# Shaping a nanobody against a bacterial Dabb family protein

A proline, with its rigid ring, stands out on the helical face of this bacterial Dabb family protein. Nonpolar and polar side chains surround it, and a stretch of strand runs nearby. The binder is a nanobody of 117 residues.

Target sequence: MSIRHVVLFSFKPATDADLIQRLIDELNALPSVIDEINEWTIVEHVGRRDYAAQFAIIASFDSLDAVNRYLAHPAHVRVVEQALPWIDNLLEHDHPLPSARATRGG

Starting nanobody: QVQLQESGGGLVQAGGSLRLSCAASGSIDSNLMQGWYRQAPGKQRELVAVIVEEVTNYADSVKGRFTISRDNAKNTVYLQMDSLRPEDTAVYYCNAILRNQQLEVYWGQGTQVTVSS

A model of the two together, with the target as the first chain:
């Protein structure tokens, strides 16, 4: 059962913008080294509401087990370790996608 | 808050085995990312093994020799180290990363493993 994996997160106030960009770039490199990732996008919040998360990761995987393999992948662990000191908040949500035929066009 | 305490380190001859334990205080749920790292003198700390729920992964240098496991009833993560080599000599650290709203990391104080040739 395919899974959509969503992460809403924000960096601590006054986190350096160049550091944020480097961390986002490292996150965006993960699909090239982690085979379990089927879809991947990171998008920034638009607007000025202070309660909104700054970023969203929207990804998909073939199963919940594949999500767990991604989480345990050394490349992912390395990025998380680098980002941890700067994360203000993070919410994670996984849900099943419609049938595999509907999610991948094939 | 989570506090981590390692045990099980020591001196062992090459080819021998050790089992490290990392006991956690507080609640550990299935979303917790837990791992073992090691640092030899003069070297950078490196990832050895990681466990997320029931999924495990290992550094290439220890695959097939080391096994990470978790006992949820005891809030304890283990590192079984078999076929030990002198290059495995290091201080071993456990960590736990809580994937809650603040994404917190906790480290143990480390346990020495020394493998004599």
């Amino acid at each position: 059962m395919s899974i959509r994996h969503v992460v809403l997160f924000s960096f601590k106030p006054a986190t350096d913008a160049d550091l944020i960009q480097r961390l986002i770039d490292e996150l965006n490199a993960l699909p090239s080294v982690i085979d379990e990732i089927n879809e991947w996008t990171i998008v920034e919040h638009v607007g000025r509401r202070d309660y909104a998360a700054q970023f969203a990761i929207i990804a998909s995987f073939d199963s919940l087990d594949a999500v767990n393999r991604y989480l345990a992948h050394p490349a992912h662990v390395r990025v998380v370790e680098q980002a941890l000191p700067w994360i203000d908040n993070l919410l994670e949500h996984d849900h099943p996608l419609p049938s595999a035929r509907a999610t991948r066009g094939g | 808050q989570v506090q981590l305490q390692e045990s099980g380190g020591g001196l062992v001859q090459a080819g021998g085995s050790l089992r490290l334990s990392c006991a956690a205080s507080g609640s550990i749920d299935s979303n917790l990312m837990q791992g073992w790292y090691r640092q030899a003198p003069g070297k950078q700390r490196e990832l050895v093994a990681v466990i997320v729920e029931e999924v495990t992964n290992y550094a290439d240098s220890v695959k097939g020799r080391f096994t990470i496991s978790r006992d949820n009833a005891k809030n304890t993560v283990y590192l079984q180290m078999d076929s030990l080599r002198p290059e495995d000599t290091a201080v071993y650290y456990c960590n736990a990363i809580l994937r809650n709203q603040q994404l917190e990391v906790y480290w143990g104080q480390g346990t020495q493993v020394t493998v004599s040739s």

Nothing here has been made or assayed, so every structure and binding effect is a prediction. Residues are numbered sequentially along each chain, without an antibody numbering scheme. Each mutant is built from the best design so far and compared with it.

## CDR3 and the target's strands

The binder's Arg99, in CDR3, forms a salt bridge with the target's Glu92. Should Arg99→Phe be expected to gain binding? No, predicted binding is about the same, and the starting design stays. The phenylalanine only grazes the target's Leu90. The salt bridge may be worth little, as is common when water competes for both charges.

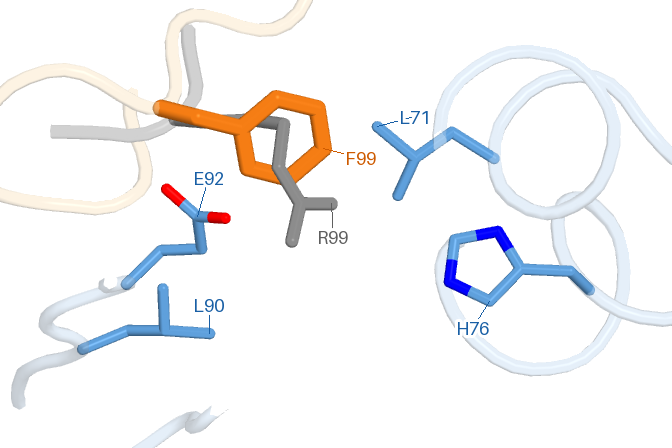
Arg99→Phe near the target's Leu90 and Glu92, with the old side chain gray, the new one orange and target residues blue. Throughout, dashed lines are the polar contacts of just the one model drawn; the text goes by what most predictions agree on, which may be fewer bonds.

## CDR2, CDR1 and the helical face

Val50, in the binder's CDR2, rests against the target's Ala72. Is Val50→Gln a predicted downgrade? Yes, it ranks lower and is set aside. The complex cannot be modelled with confidence, so its contacts are unknown. A long polar side chain plausibly suits this nonpolar spot poorly.

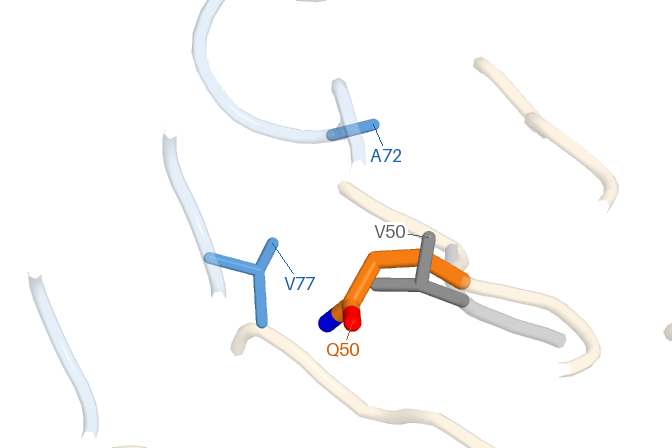
Val50→Gln with the target's Ala72 and Val77.

Following Val50→Thr, at the same contact with Ala72, how does the binder compare? It is predicted to bind worse, and again no reliable pose emerges. Threonine has nearly valine's shape but trades a methyl for a hydroxyl, which suggests that polarity itself is costly here.

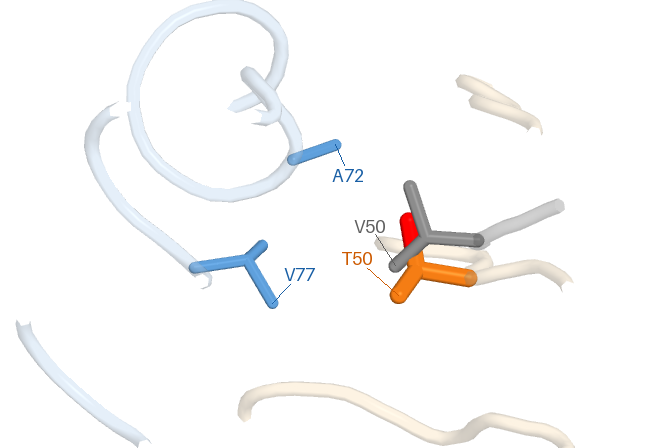
Val50→Thr with the target's Ala72 and Val77.

Also in CDR2, Val55 lies against the target's Asn68 and Arg69. True or false: Val55→Ala would favor binding. True, by the prediction, and the replacement is carried forward. Alanine reaches the same target residues. Valine's extra methyl groups may have crowded these polar neighbors while offering them little.

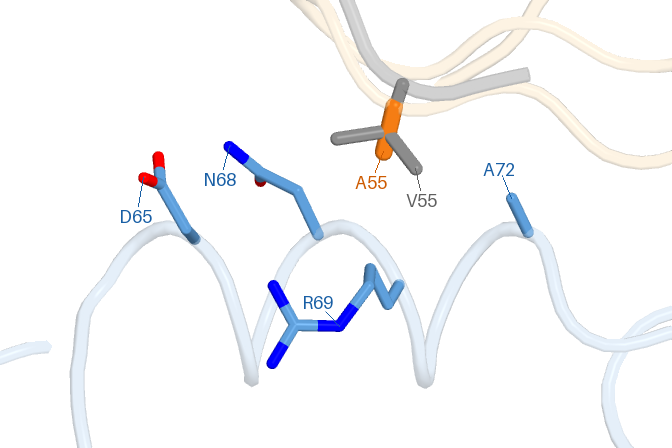
Val55→Ala with the target's Asp65, Asn68, Arg69 and Ala72.

Met33, in the binder's CDR1, leans on the target's Leu71. Does Met33→Ile count as a gain in binding? No, the computed effect is neutral, and methionine stays. Isoleucine merely brushes the target's Leu71, His76 and Val77, so a faint, spread-out contact seems to serve about as well as the closer one.

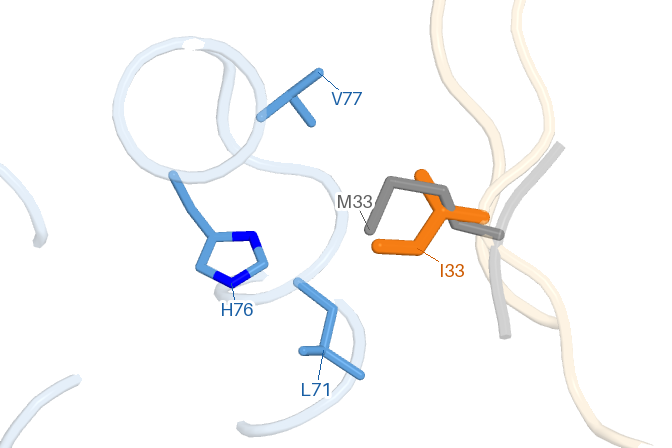
Met33→Ile with the target's Leu71, His76 and Val77.

In the best design so far, the binder's Val50 touches both Ala72 and Val77 of the target. Would Val50→Leu be a step down? Yes, predicted binding is weaker. Leucine keeps Ala72 but loses Val77, and a new hydrogen bond from the binder's Asn57 to the Ala72 backbone does not make up the difference. Taken with glutamine and threonine, this suggests that the position needs valine's compact shape as well as its nonpolar surface.

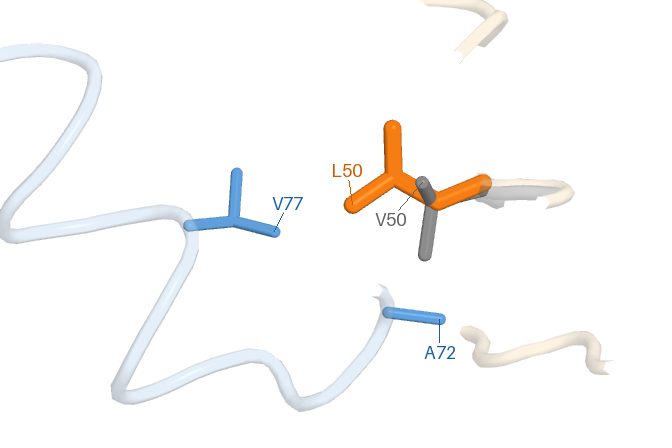
Val50→Leu with the target's Ala72 and Val77.

Leu32, in CDR1, makes no lasting contact with the target. How does the binder fare after Leu32→Met? It is predicted to bind comparably, so leucine remains. Methionine also stays clear of the target, which probably explains the lack of effect.

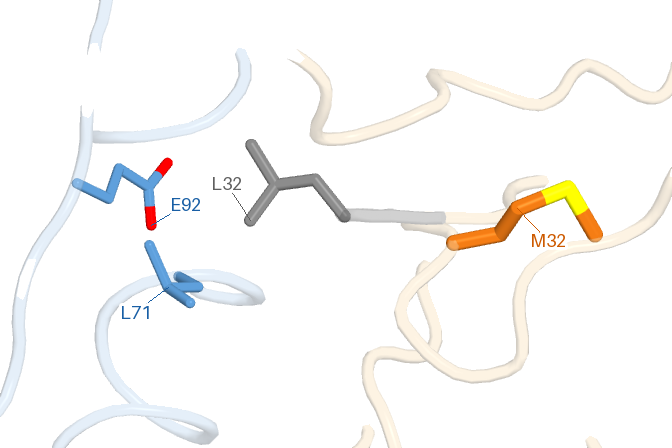
Leu32→Met with the target's Leu71 and Glu92.

## The flanks of the helical face

The binder's Val105, in CDR3, sits against the target's Leu84. True or false: Val105→Ser would strengthen binding. True in the model, and this mutant becomes the best design so far. Serine still meets Leu84, so the contacts do not explain the gain. A smaller residue might let the neighboring side chains settle more easily.

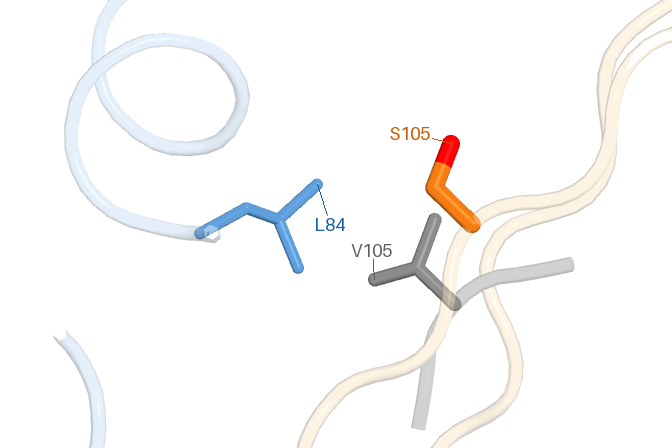
Val105→Ser with the target's Leu84.

Asn57, in the binder's CDR2, presses on the target's Ala72 and Pro74. Should Asn57→Gly be considered a gain-of-binding mutant? Yes, the predicted gain is large, and glycine is kept. It only skims Ala72 and Pro74, and the binder's framework Tyr37 loses its hydrogen bond to the target's Glu81. Since these contacts shrink while the design improves, a likely explanation is that the polar asparagine was in the way of a rigid, nonpolar bump. Glycine's backbone freedom may also help.

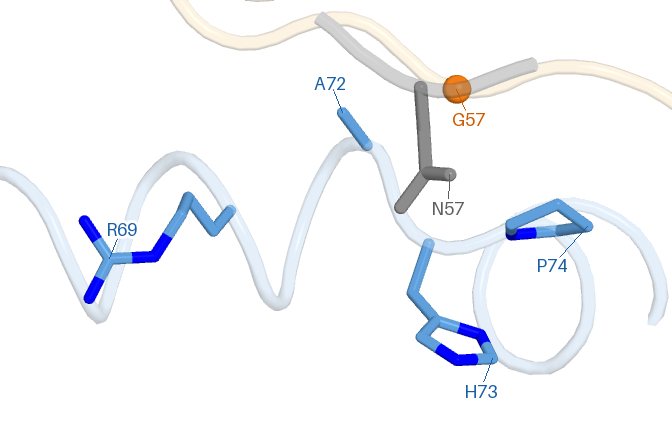
Asn57→Gly with the target's Arg69, Ala72, His73 and Pro74.

## The middle of CDR3 and the other loops

Gln101, in the binder's CDR3, makes a backbone-to-backbone hydrogen bond with the target's Leu90 and lies along Leu91. Is Gln101→Gly expected to be a downgrade? No, it is essentially a lateral move and is not adopted. Glycine has no stable hold on the target, the binder's Met33 leaves Leu71, and its Arg99 gives up the Glu92 salt bridge for a hydrogen bond to the Leu90 backbone. The loop appears to have more than one acceptable arrangement.

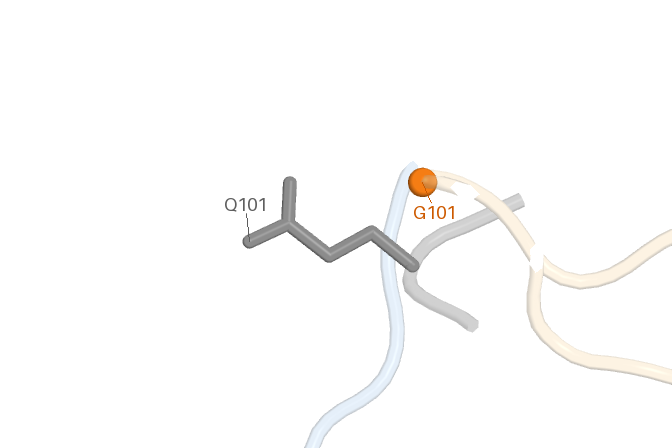
Gln101→Gly, with the old binder laid onto the new pose and no target residue close enough to draw.

The binder's Gln102 makes only glancing contact with the target's Asp88 and Asn89. Where does Gln102→Lys leave binding? About where it was, by the prediction, so glutamine stays. A positive charge might pair with Asp88, but the lysine forms no persistent contact and probably remains in water.

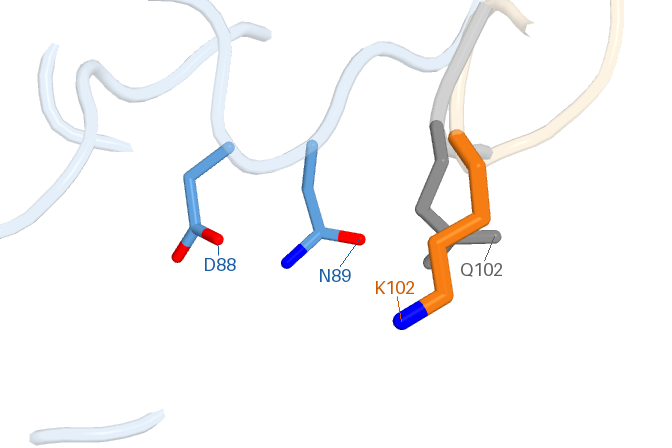
Gln102→Lys with the target's Asp88 and Asn89.

Back in CDR2, Val52 nestles against the target's Leu71 and Ala72. True or false: Val52→Ile would favor binding. False; it is predicted to disfavor binding, and valine stays. Isoleucine touches the same residues, so its extra carbon finds no new partner and may strain an already snug fit.

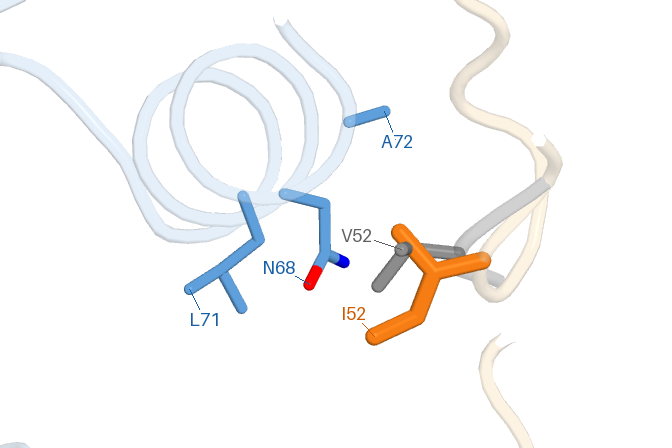
Val52→Ile with the target's Asn68, Leu71 and Ala72.

The binder's Leu32 still has no regular partner on the target. Would Leu32→Ile gain binding? No, the modelled effect is neutral. Isoleucine is likewise out of contact. Elsewhere, the binder's Tyr37 regains its hydrogen bond to Glu81 and its Met33 slips off Leu71, shifts that either cancel or matter little.

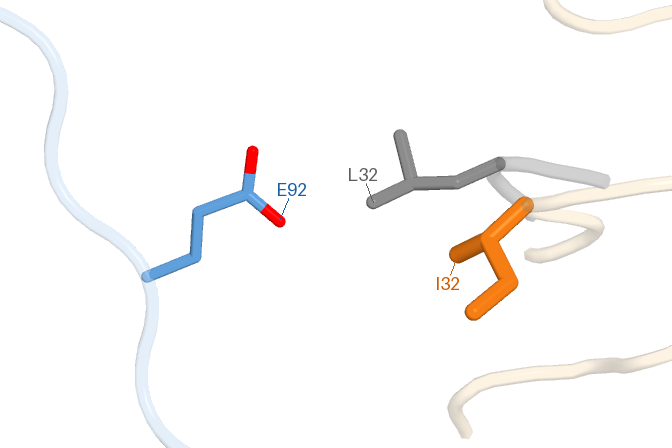
Leu32→Ile with the target's Glu92.

Leu32→Lys puts a charge at the same noncontacting position. Is that a downgrade? No, predicted binding holds level, and leucine is retained. Lysine does not engage the target, although the binder's Leu103 picks up the target's Ile87. With methionine, isoleucine and lysine all tolerated, position 32 seems to lie outside the working interface.

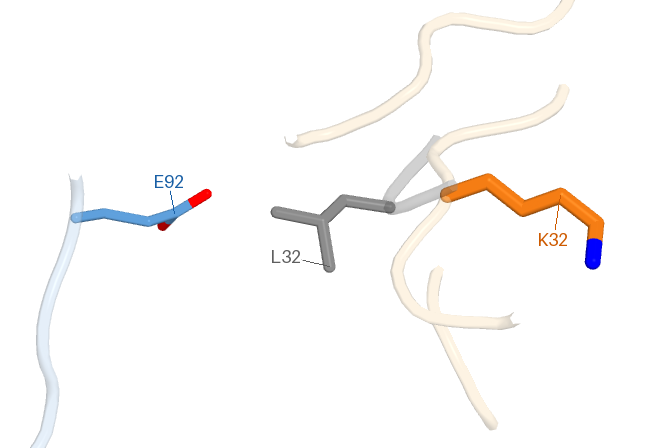
Leu32→Lys with the target's Glu92.

Asn100, in CDR3, lightly touches the target's Leu90. How does the binder compare following Asn100→Phe? Computed binding is similar, and asparagine stays. The ring finds no lasting partner, the binder's Gln101 loses its hold on Leu90 and Leu91, and its Met33 loses Leu71. These contacts seem to contribute little.

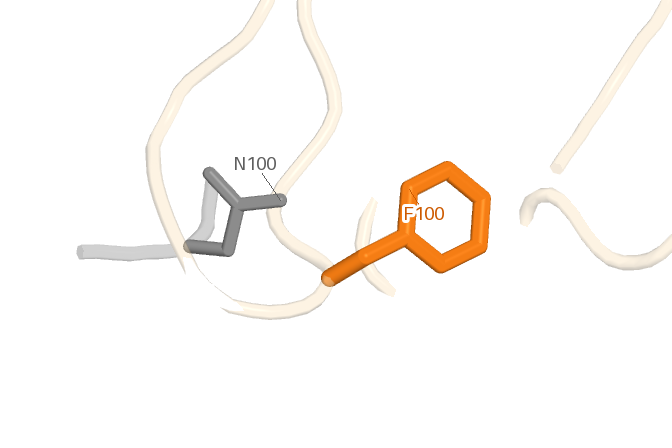
Asn100→Phe, with the old binder laid onto the new pose and no target residue close enough to draw.

The binder's Arg99 still pairs with the target's Glu92. True or false: Arg99→Leu would favor binding. False; binding is predicted to be unaffected, and arginine stays. Leucine makes no enduring contact, and the binder's Leu103 parts from Leu90. As with phenylalanine, the salt bridge appears dispensable.

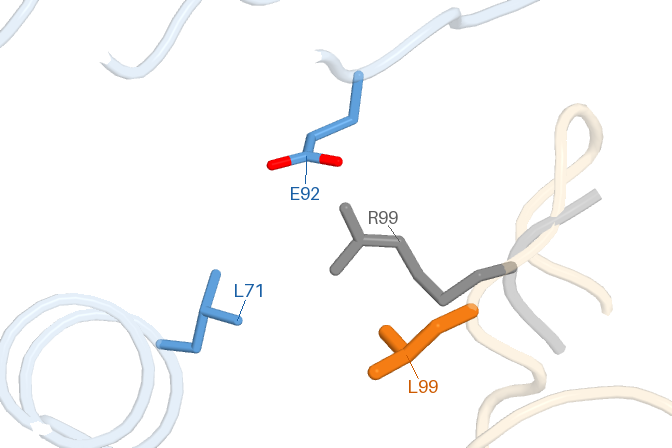
Arg99→Leu with the target's Leu71 and Glu92.

## What this target wants

The best design overall carries Val55→Ala/Asn57→Gly/Val105→Ser. It is predicted to bind far better than the starting nanobody, and its interface is modelled with confidence.

Final nanobody: QVQLQESGGGLVQAGGSLRLSCAASGSIDSNLMQGWYRQAPGKQRELVAVIVEEATGYADSVKGRFTISRDNAKNTVYLQMDSLRPEDTAVYYCNAILRNQQLESYWGQGTQVTVSS

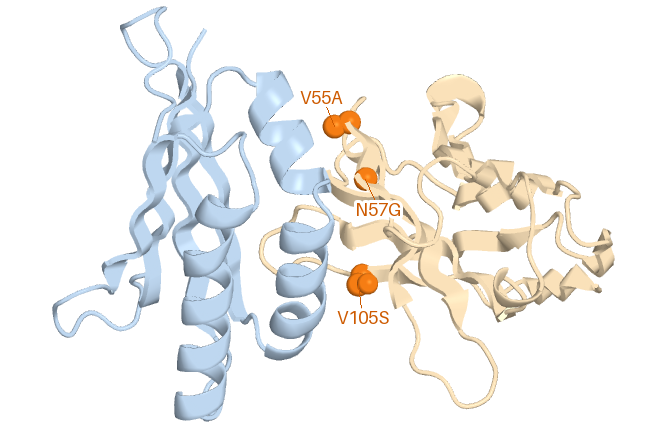
The whole final complex, with the target pale blue, the binder pale orange and the positions changed from the start shown as orange spheres.

The predictions favor a close fit between CDR2 and the helical surface around the target's Leu71, Ala72, Pro74 and Val77. The binder's positions 50 and 52 appear to carry this fit, and valine is the best residue tried at each. Around them, the models prefer less bulk: glycine at 57 beside Pro74, which gives the largest gain, alanine at 55 against Asn68 and Arg69, and serine at 105 by Leu84.

The binder's Leu47 covers the target's Pro74 and Val77, its Tyr37 and Glu53 meet Glu81 and Asn68, and its Ile97 and Leu103 rest on Leu84. None of these binder residues is varied, so their importance is unknown. Positions 32, 33 and 99 to 102 accept the replacements tried without benefit.

The predictions argue against a polar or larger side chain at 50, extra bulk at 52, and preserving the Glu92 salt bridge or the Glu81 hydrogen bond at the expense of the close fit on the helical face.